A leucine on one strand of the target, an ASCH domain-containing protein from Actinomycetes, marked the place where two helices of a 77-residue minibinder met its surface. The surrounding site combined nonpolar side chains, accessible backbone groups, arginines and glutamates. All structures and binding effects described here were predicted by computation, and none was measured at the bench.

Target sequence: MPNAPVDHAAAHALWEAYRSAHPDRATDLEPPSVEVFGDHPELTDELLGLVLDGTKRATAALVAEFAAEGQPLPRIGGHWIACDSTGRPRVILRSTELRLAAFDEVDDRFAYDEGEDDRSLASWRENHRRYWQRVTATLGFEWTEQHEIVLERFEVAWRAD

Starting binder sequence: MTPEEILEELKKKHPEVFKDVFEELLEELRKIMKEEPGLTAPDQVINALYAVFKENNFSPNAEKYRKVVRKYLKEVE

Computed backbone of the complex, before any changes:
Amino acid sequence: MPNAPVDHAAAHALWEAYRSAHPDRATDLEPPSVEVFGDHPELTDELLGLVLDGTKRATAALVAEFAAEGQPLPRIGGHWIACDSTGRPRVILRSTELRLAAFDEVDDRFAYDEGEDDRSLASWRENHRRYWQRVTATLGFEWTEQHEIVLERFEVAWRAD
Amino acid sequence: MTPEEILEELKKKHPEVFKDVFEELLEELRKIMKEEPGLTAPDQVINALYAVFKENNFSPNAEKYRKVVRKYLKEVE
Repeated sequence: MPNAPVDHAAAHALWEAYRSAHPDRATDLEPPSVEVFGDHPELTDELLGLVLDGTKRATAALVAEFAAEGQPLPRIGGHWIACDSTGRPRVILRSTELRLAAFDEVDDRFAYDEGEDDRSLASWRENHRRYWQRVTATLGFEWTEQHEIVLERFEVAWRAD
Repeated sequence: MTPEEILEELKKKHPEVFKDVFEELLEELRKIMKEEPGLTAPDQVINALYAVFKENNFSPNAEKYRKVVRKYLKEVE
């Protein structure tokens, strides 16, 4: 079962609330991306829950994912909006650090900060291999460990409600 | 160093990588300097490198560009 489409009107309203409260921080020239974590409802809501409870402070995506979707890479100091599986925006995230890495260059500190599962590098590699095998199949290309990964650390800038 | 000086030094180290993209990088860097003046000079350069990165993802030069970006990111850590 796929995630519901994101609610862009609600995302715009959330962004406007943040921008009104913190105009000196919300300096993005283009509207923030409206995205979800993961690729299906149960994973999306689990990962968002980890963000909201402070456990998940980082995320990883393939450079090829951005290219296939026609989306810009994130920017240090830039924002994006994360929605739950019903398409409702729940949080505005501010990117604080960006790195580019091959799969085998991801270290245990990044795996811990991403905050998923048991936070170990072994679990991170196993789960992300499975995840990217699904994602690349959906996008129409083959997963290999030579794909470059954008490693992003972020902070919660604003919460819905 | 200013963000522009950092970018010039990267170009000097890797002239063949930056030959065709330097003007685009410089324009993007100047936009970032205006929009995000509170970022450090290395972070402004990182943002500029990533902005241009999208357009070069599948060209023959994209791999060389990515390697230079990765090397630079390690140097600023």

At the start, binder helix 4 lay across target Ile76, Leu73 and Leu100, the strand leucine, while helix 5 faced target Arg99, Leu100, Glu105 and Glu148. Each step edited the best binder so far, called the reference, and was compared with it.

## Step 1

With p.Asn47Gln/p.Arg70Phe, computed binding went down. Binder Asn47, in helix 4, had hydrogen-bonded to the backbone of target Ile76, and binder Arg70, in helix 5, had formed salt bridges with target Glu105 and Glu148. The variant could not be placed reliably. A longer amide and an uncharged ring may have disturbed both interactions, and the starting design remained the reference.

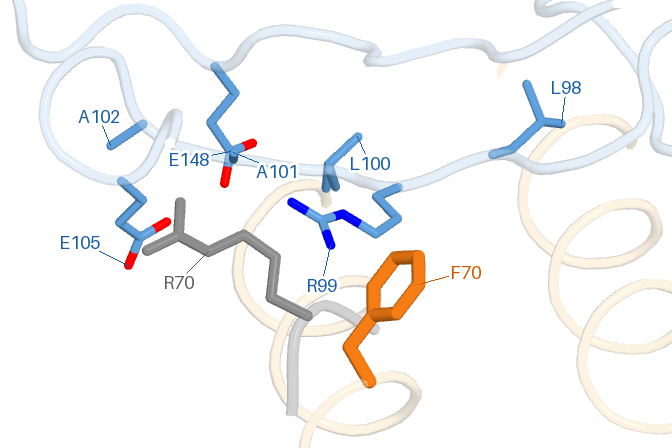
The p.Arg70Phe edit, overlaid on the earlier pose, with the old side chain gray, the new one orange and target residues, including Leu100, Glu105 and Glu148, blue. In every panel, a dashed line is a polar contact in that particular model; the discussion ignores those that don't recur across predictions.

## Step 2

Computed binding fell with p.Tyr50Leu/p.Arg70Lys. From helix 4, binder Tyr50 had rested against target Leu73, Leu98 and Leu100 and hydrogen-bonded to the strand backbone. Leucine lacks the hydroxyl for that bond, while lysine keeps the charge of arginine without its broad guanidinium group. Either loss could have mattered, but no dependable pose emerged.

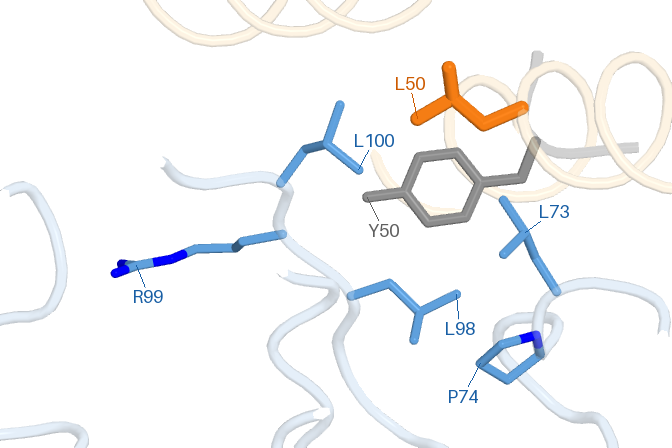
The p.Tyr50Leu edit, overlaid on the earlier pose, near target Leu73, Leu98 and Leu100.

## Step 3

The pair p.Tyr50Val/p.Phe53Tyr lowered computed binding. Binder Phe53, one turn beyond Tyr50, had contacted target Val63, Leu73 and Leu100. The new arrangement was uncertain, although a short valine and an added hydroxyl on the neighbouring ring plausibly suited this nonpolar patch less well.

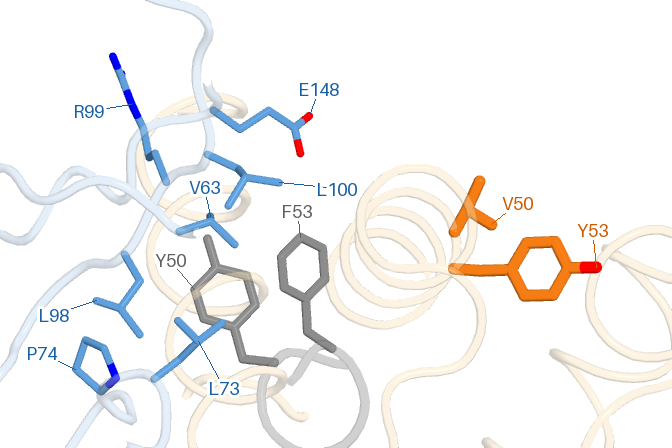
The p.Tyr50Val/p.Phe53Tyr edits, overlaid on the earlier pose, near target Val63, Leu73 and Leu100.

## Step 4

The single edit p.Leu73Gln sent computed binding sharply up. In helix 5, binder Leu73 had simply leaned on target Arg99. Glutamine kept that contact, reached target Leu100 and hydrogen-bonded to its backbone, while binder Val69 also settled against Leu100. The amide probably helped by satisfying a backbone group that a hydrocarbon could not. This variant became the reference.

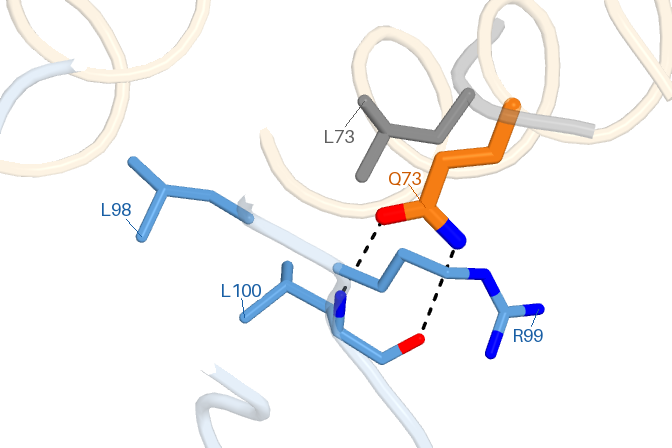
The p.Leu73Gln edit beside target Leu98, Arg99 and Leu100.

## Step 5

After p.Val69Tyr/p.Gln73Tyr, computed binding dropped steeply. Both binder positions had touched target Leu100, with the glutamine bonding to its backbone. Two bulky rings on adjacent helical turns may have crowded the strand, although the predicted pose was too uncertain to show this.

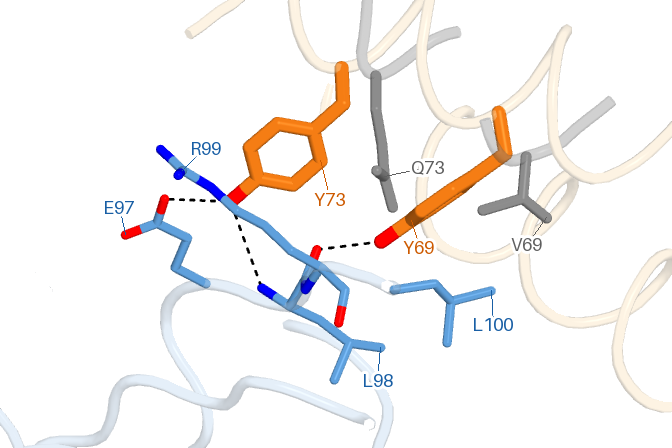
The p.Val69Tyr/p.Gln73Tyr edits near target Glu97, Leu98, Arg99 and Leu100.

## Step 6

Computed binding went far down with p.Arg66Pro. Binder Arg66, in helix 5, had formed a salt bridge with target Glu148. Proline removes both the charge and a backbone hydrogen-bond donor, so a lost ion pair, a distorted helix or both could have been responsible. No reliable complex was obtained.

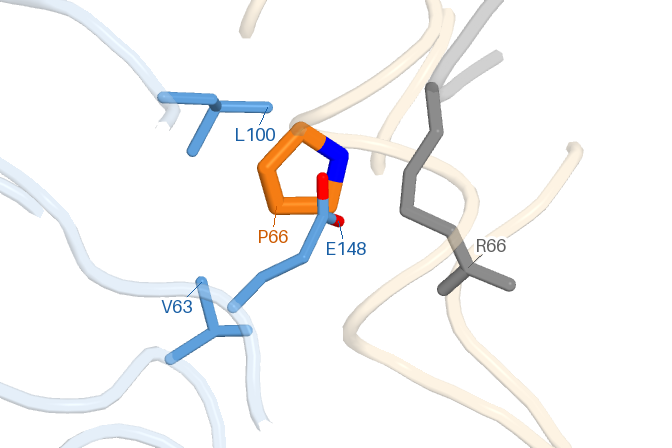
The p.Arg66Pro edit, overlaid on the earlier pose, near target Val63, Leu100 and Glu148.

## Step 7

The edits p.Glu36Gln/p.Arg70Ala brought computed binding down. Binder loop residue 36 gave up its salt bridge with target Arg75 and only grazed that loop. Binder Ala70 made no lasting contact where arginine had paired with target Glu105 and Glu148. Nearby, binder Val69 left target Leu100, and the backbone bond from binder Gln73 moved to target Leu98. The lost ion pairs were a likely cause, although this step could not apportion the cost.

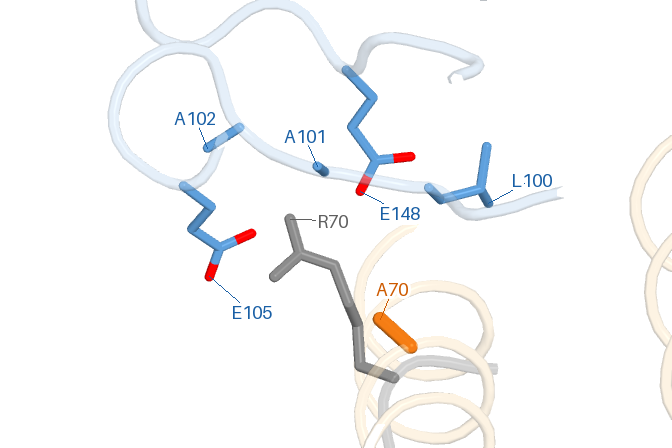
The p.Arg70Ala edit facing target Leu100, Glu105 and Glu148.

## Step 8

With p.Asn47Arg/p.Arg70Met, computed binding fell a long way. Binder Asn47 had sat against target Arg75 and Ile76, so an arginine there may have met charge repulsion. Methionine at binder position 70 could not replace the salt bridges to the target glutamates. Both explanations remained inferences, as the binder had no well-defined placement.

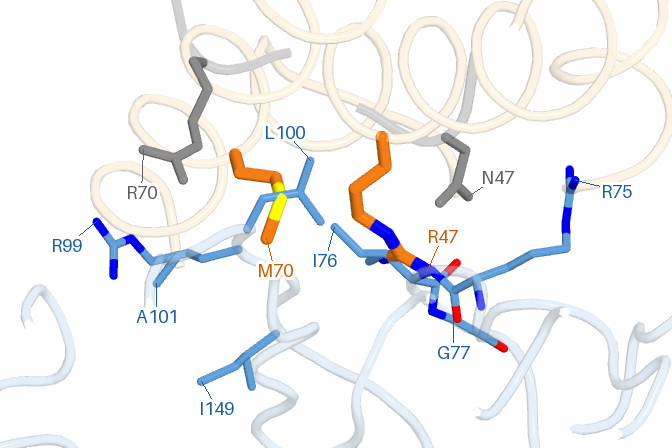
The p.Asn47Arg/p.Arg70Met edits, overlaid on the earlier pose, near target Arg75, Ile76 and Leu100.

## Step 9

On its own, p.Glu77Val drove computed binding sharply down. Glu77, the last residue of the binder, had formed a salt bridge with target Arg99. The variant gave no trustworthy pose, but the result suggested that this terminal side-chain charge helped to secure the end of the binder.

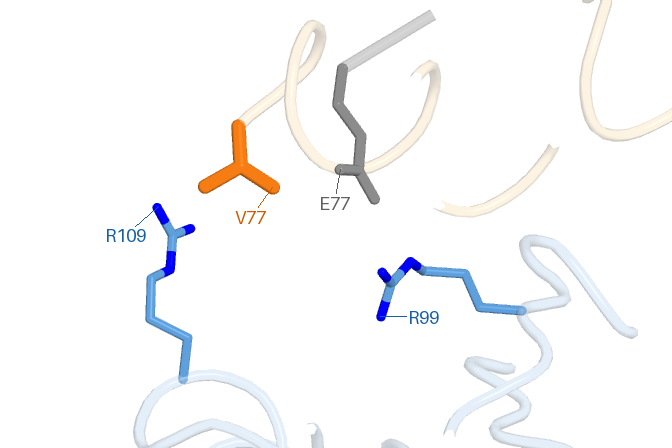
The p.Glu77Val edit, overlaid on the earlier pose, near target Arg99 and Arg109.

## Step 10

The edit p.Tyr50Met produced a large fall in computed binding. Binder Tyr50 had covered target Leu73, Leu98 and Leu100 and bonded to the Leu100 backbone. Methionine is nonpolar but flexible and has no hydroxyl, and the variant's position was unresolved. This reference apparently depended on the ring, its hydrogen bond or both.

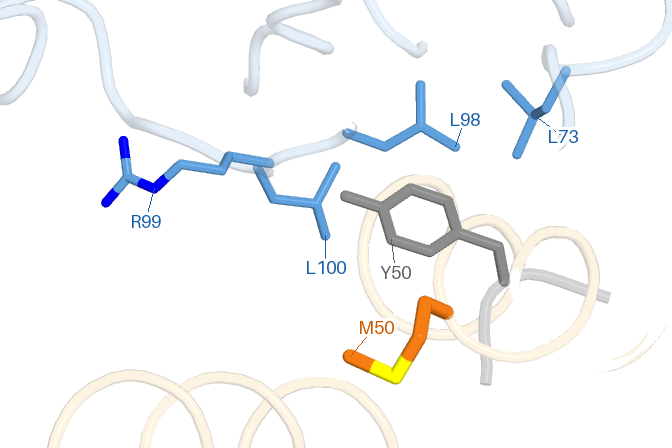
The p.Tyr50Met edit, overlaid on the earlier pose, among target Leu73, Leu98 and Leu100.

## Step 11

With p.Glu36Gln/p.Asn57Leu, computed binding went up. Binder Gln36 exchanged the salt bridge with target Arg75 for a hydrogen bond to the target Ile76 backbone, and binder Glu35 took over the pairing with Arg75. In another binder loop, Leu57 nestled against target Val63 and Ala67, nonpolar residues that asparagine had only brushed. Either edit could have supplied the gain, and both passed into the reference.

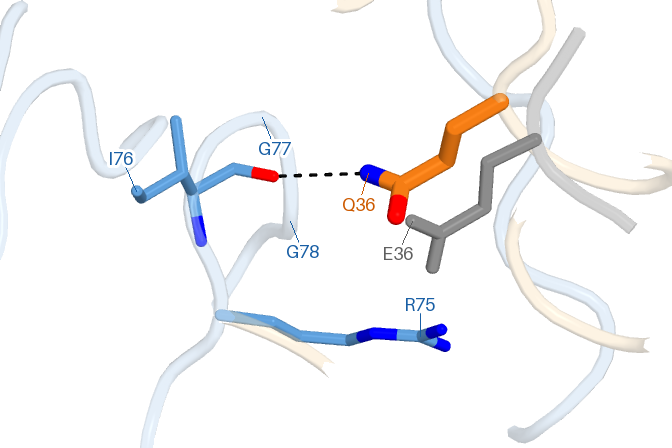
The p.Glu36Gln edit beside target Arg75, Ile76, Gly77 and Gly78.

## Step 12

The combination p.Phe58Tyr/p.Tyr65Arg cut computed binding heavily. Binder loop residue Phe58 had touched target Ala64, Ala67 and Phe141, whereas tyrosine lay against target Val63, Ala67 and Leu73. Binder Leu57 lost its contact with Val63, and binder Glu35 lost its salt bridge. The hydroxyl may have rearranged the loop. Binder position 65, in helix 5, had no stable target contact in either form, though an indirect effect remained possible.

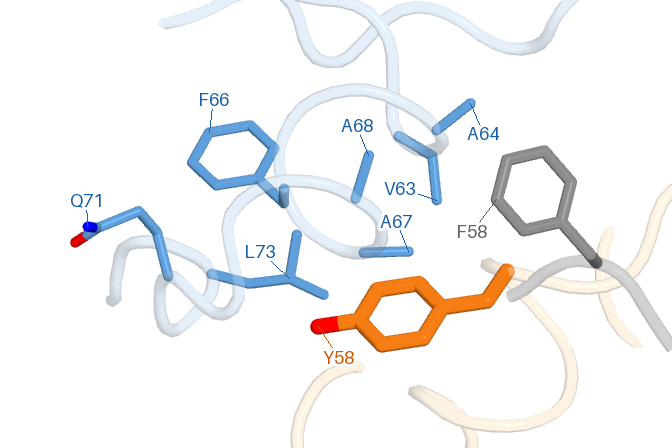
The p.Phe58Tyr edit near target Val63, Ala64, Ala67 and Leu73.

## Step 13

Following p.Glu35Asp/p.Asn47Trp, computed binding went steeply down. In binder helix 3, the shorter Asp35 no longer held target Leu29 or Arg75. Binder Trp47 extended to target Glu97 and Leu98 but lacked the backbone bond to target Ile76. The whole binder shifted, and its Gln36, Asp43 and Ile46 lost interactions with Ile76, perhaps because the indole was too large for the original fit.

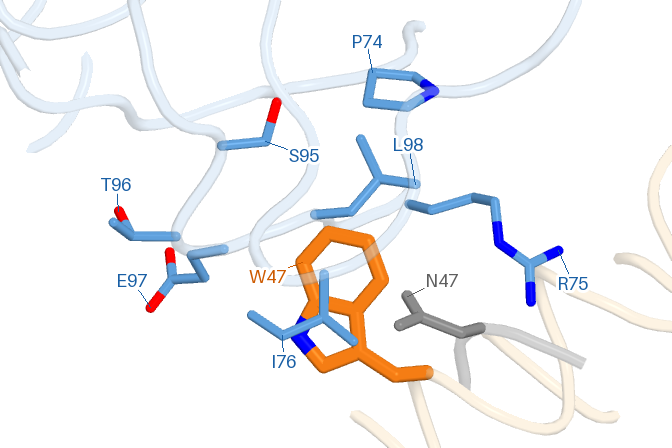
The p.Asn47Trp edit among target Arg75, Ile76, Glu97 and Leu98.

## Step 14

The pair p.Asp43Gln/p.Lys54Tyr, both in helix 4, raised computed binding. Binder Lys54 had contacted only target Leu73. Tyrosine added target Val63, Phe66, Ala67, Gln71 and Pro72, with hydrogen bonds to the backbones of Phe66, Ala67 and Gln71. Binder Gln43 merely skimmed target Ile76, where aspartate had packed, and binder Tyr50 switched its backbone partner from target Leu100 to Leu98. The new tyrosine seemed the likelier contributor, although it was not tested alone. Both edits entered the reference.

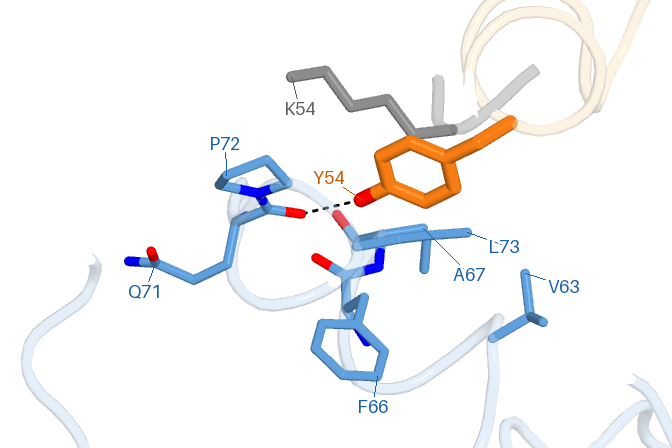
The p.Lys54Tyr edit among target Val63, Phe66, Ala67, Gln71, Pro72 and Leu73.

## Step 15

With p.Phe53Leu/p.Lys71Glu, computed binding dropped sharply. Binder Phe53 had rested on target Leu100, but leucine touched target Leu73 instead. Binder Leu39 and Tyr54 lost target Ile76 and Val63, respectively, although binder Tyr50 and Leu57 gained contacts. A smaller side chain may have filled the patch less well. Binder residue 71, in helix 5, made no persistent contact before or after, but its charge reversal could also have contributed.

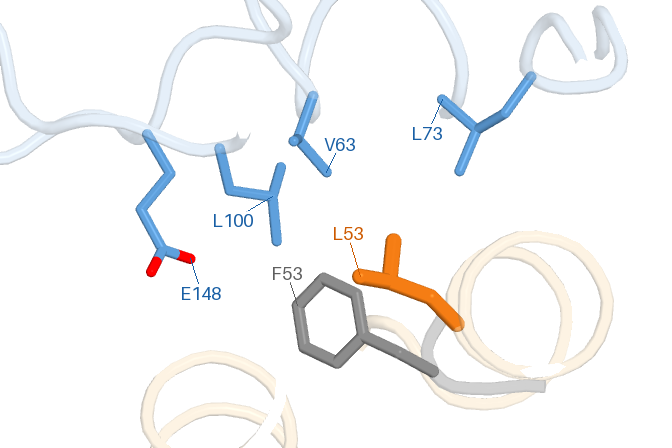
The p.Phe53Leu edit near target Val63, Leu73 and Leu100.

## Step 16

The edits p.Lys31Arg/p.Gln73Asn left computed binding essentially level. In helix 3, binder Arg31 lost the salt bridge that lysine had made with target Glu30 and stayed near the positive target Arg75. Binder Asn73 gave up packing on target Arg99 and Leu100 but kept the Leu100 backbone bond, suggesting that this bond was the amide's main contribution. The reference was retained.

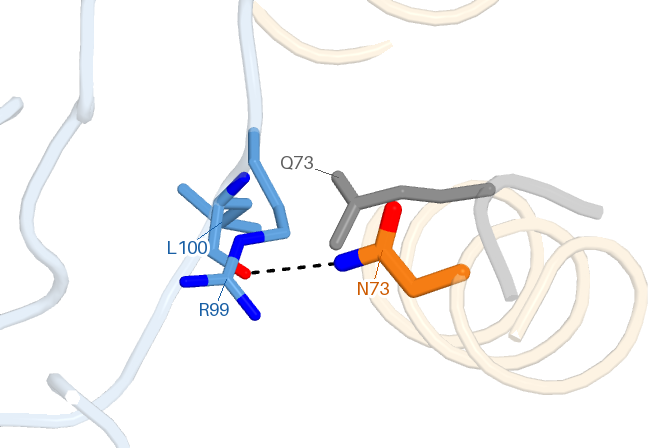
The p.Gln73Asn edit beside target Arg99 and Leu100.

## Step 17

After p.Glu35Lys/p.Tyr50Met, computed binding was about unchanged. Binder Lys35 lost the salt bridge with target Arg75 but kept its own backbone's bond to target Thr27 and its contact with target Leu29. Binder Met50 touched target Leu100 and lost the packing and hydrogen bond at target Leu98. The contacts did not explain the contrast with step 10, although the edits acquired since then, or Lys35 itself, may have compensated. Neither edit was kept.

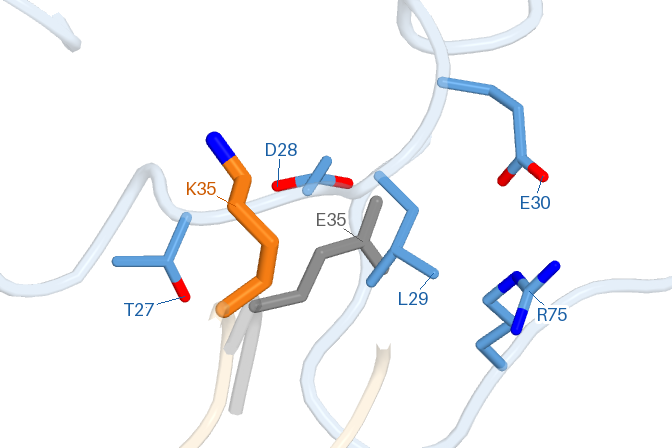
The p.Glu35Lys edit near target Thr27, Asp28, Leu29 and Arg75.

## Step 18

The loop edits p.Gln36Met/p.Leu39Val took computed binding far down. Binder Met36 lay against target Ile76 and Gly77 without the hydrogen bond that glutamine now made to the Gly77 backbone. Binder Val39 lost the contact of leucine with Ile76, and binder Gln73 no longer packed against target Leu100. A looser hold on the target loop was the probable cause, and the reference stood.

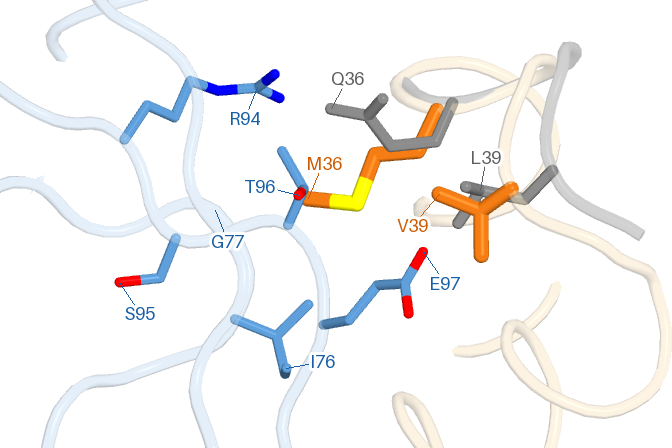
The p.Gln36Met/p.Leu39Val edits near target Ile76 and Gly77, with the old binder overlaid on the new pose.

## Final design and site preferences

The best design was that of step 14, carrying p.Glu36Gln/p.Asp43Gln/p.Lys54Tyr/p.Asn57Leu/p.Leu73Gln. Its computed binding was far above that of the start, and its interface was confidently predicted.

Final binder sequence: MTPEEILEELKKKHPEVFKDVFEELLEELRKIMKEQPGLTAPQQVINALYAVFYENLFSPNAEKYRKVVRKYQKEVE

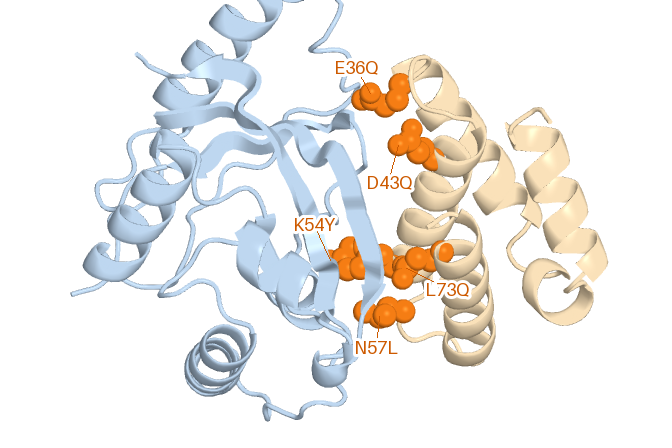
The final complex, with the target pale blue, the binder pale orange and side chains that differ from the start as orange spheres.

The predictions favored side chains that bonded to the target's backbone while covering nearby nonpolar surface. The clearest case was an amide at binder position 73, directed at target Leu100. Paired edits also supported binder Gln36, Leu39 and Asn47 around target Ile76 and Gly77, and binder Phe53, Tyr54 and Leu57 across the surface from target Leu100 to Val63. Tyrosine was the safest choice at binder position 50, with methionine tolerated only in one later combination.

Charge matching was favored too, with binder Arg66 and Arg70 facing target Glu148 and Glu105, and binder Glu77 facing target Arg99, although Arg70 was never edited alone. The predictions argued against removing these charges or putting proline at binder position 66. Less directly, they disfavored larger residues at binder positions 47, 69 and 73, smaller ones at 39 and 53, and an added hydroxyl at 53 or 58.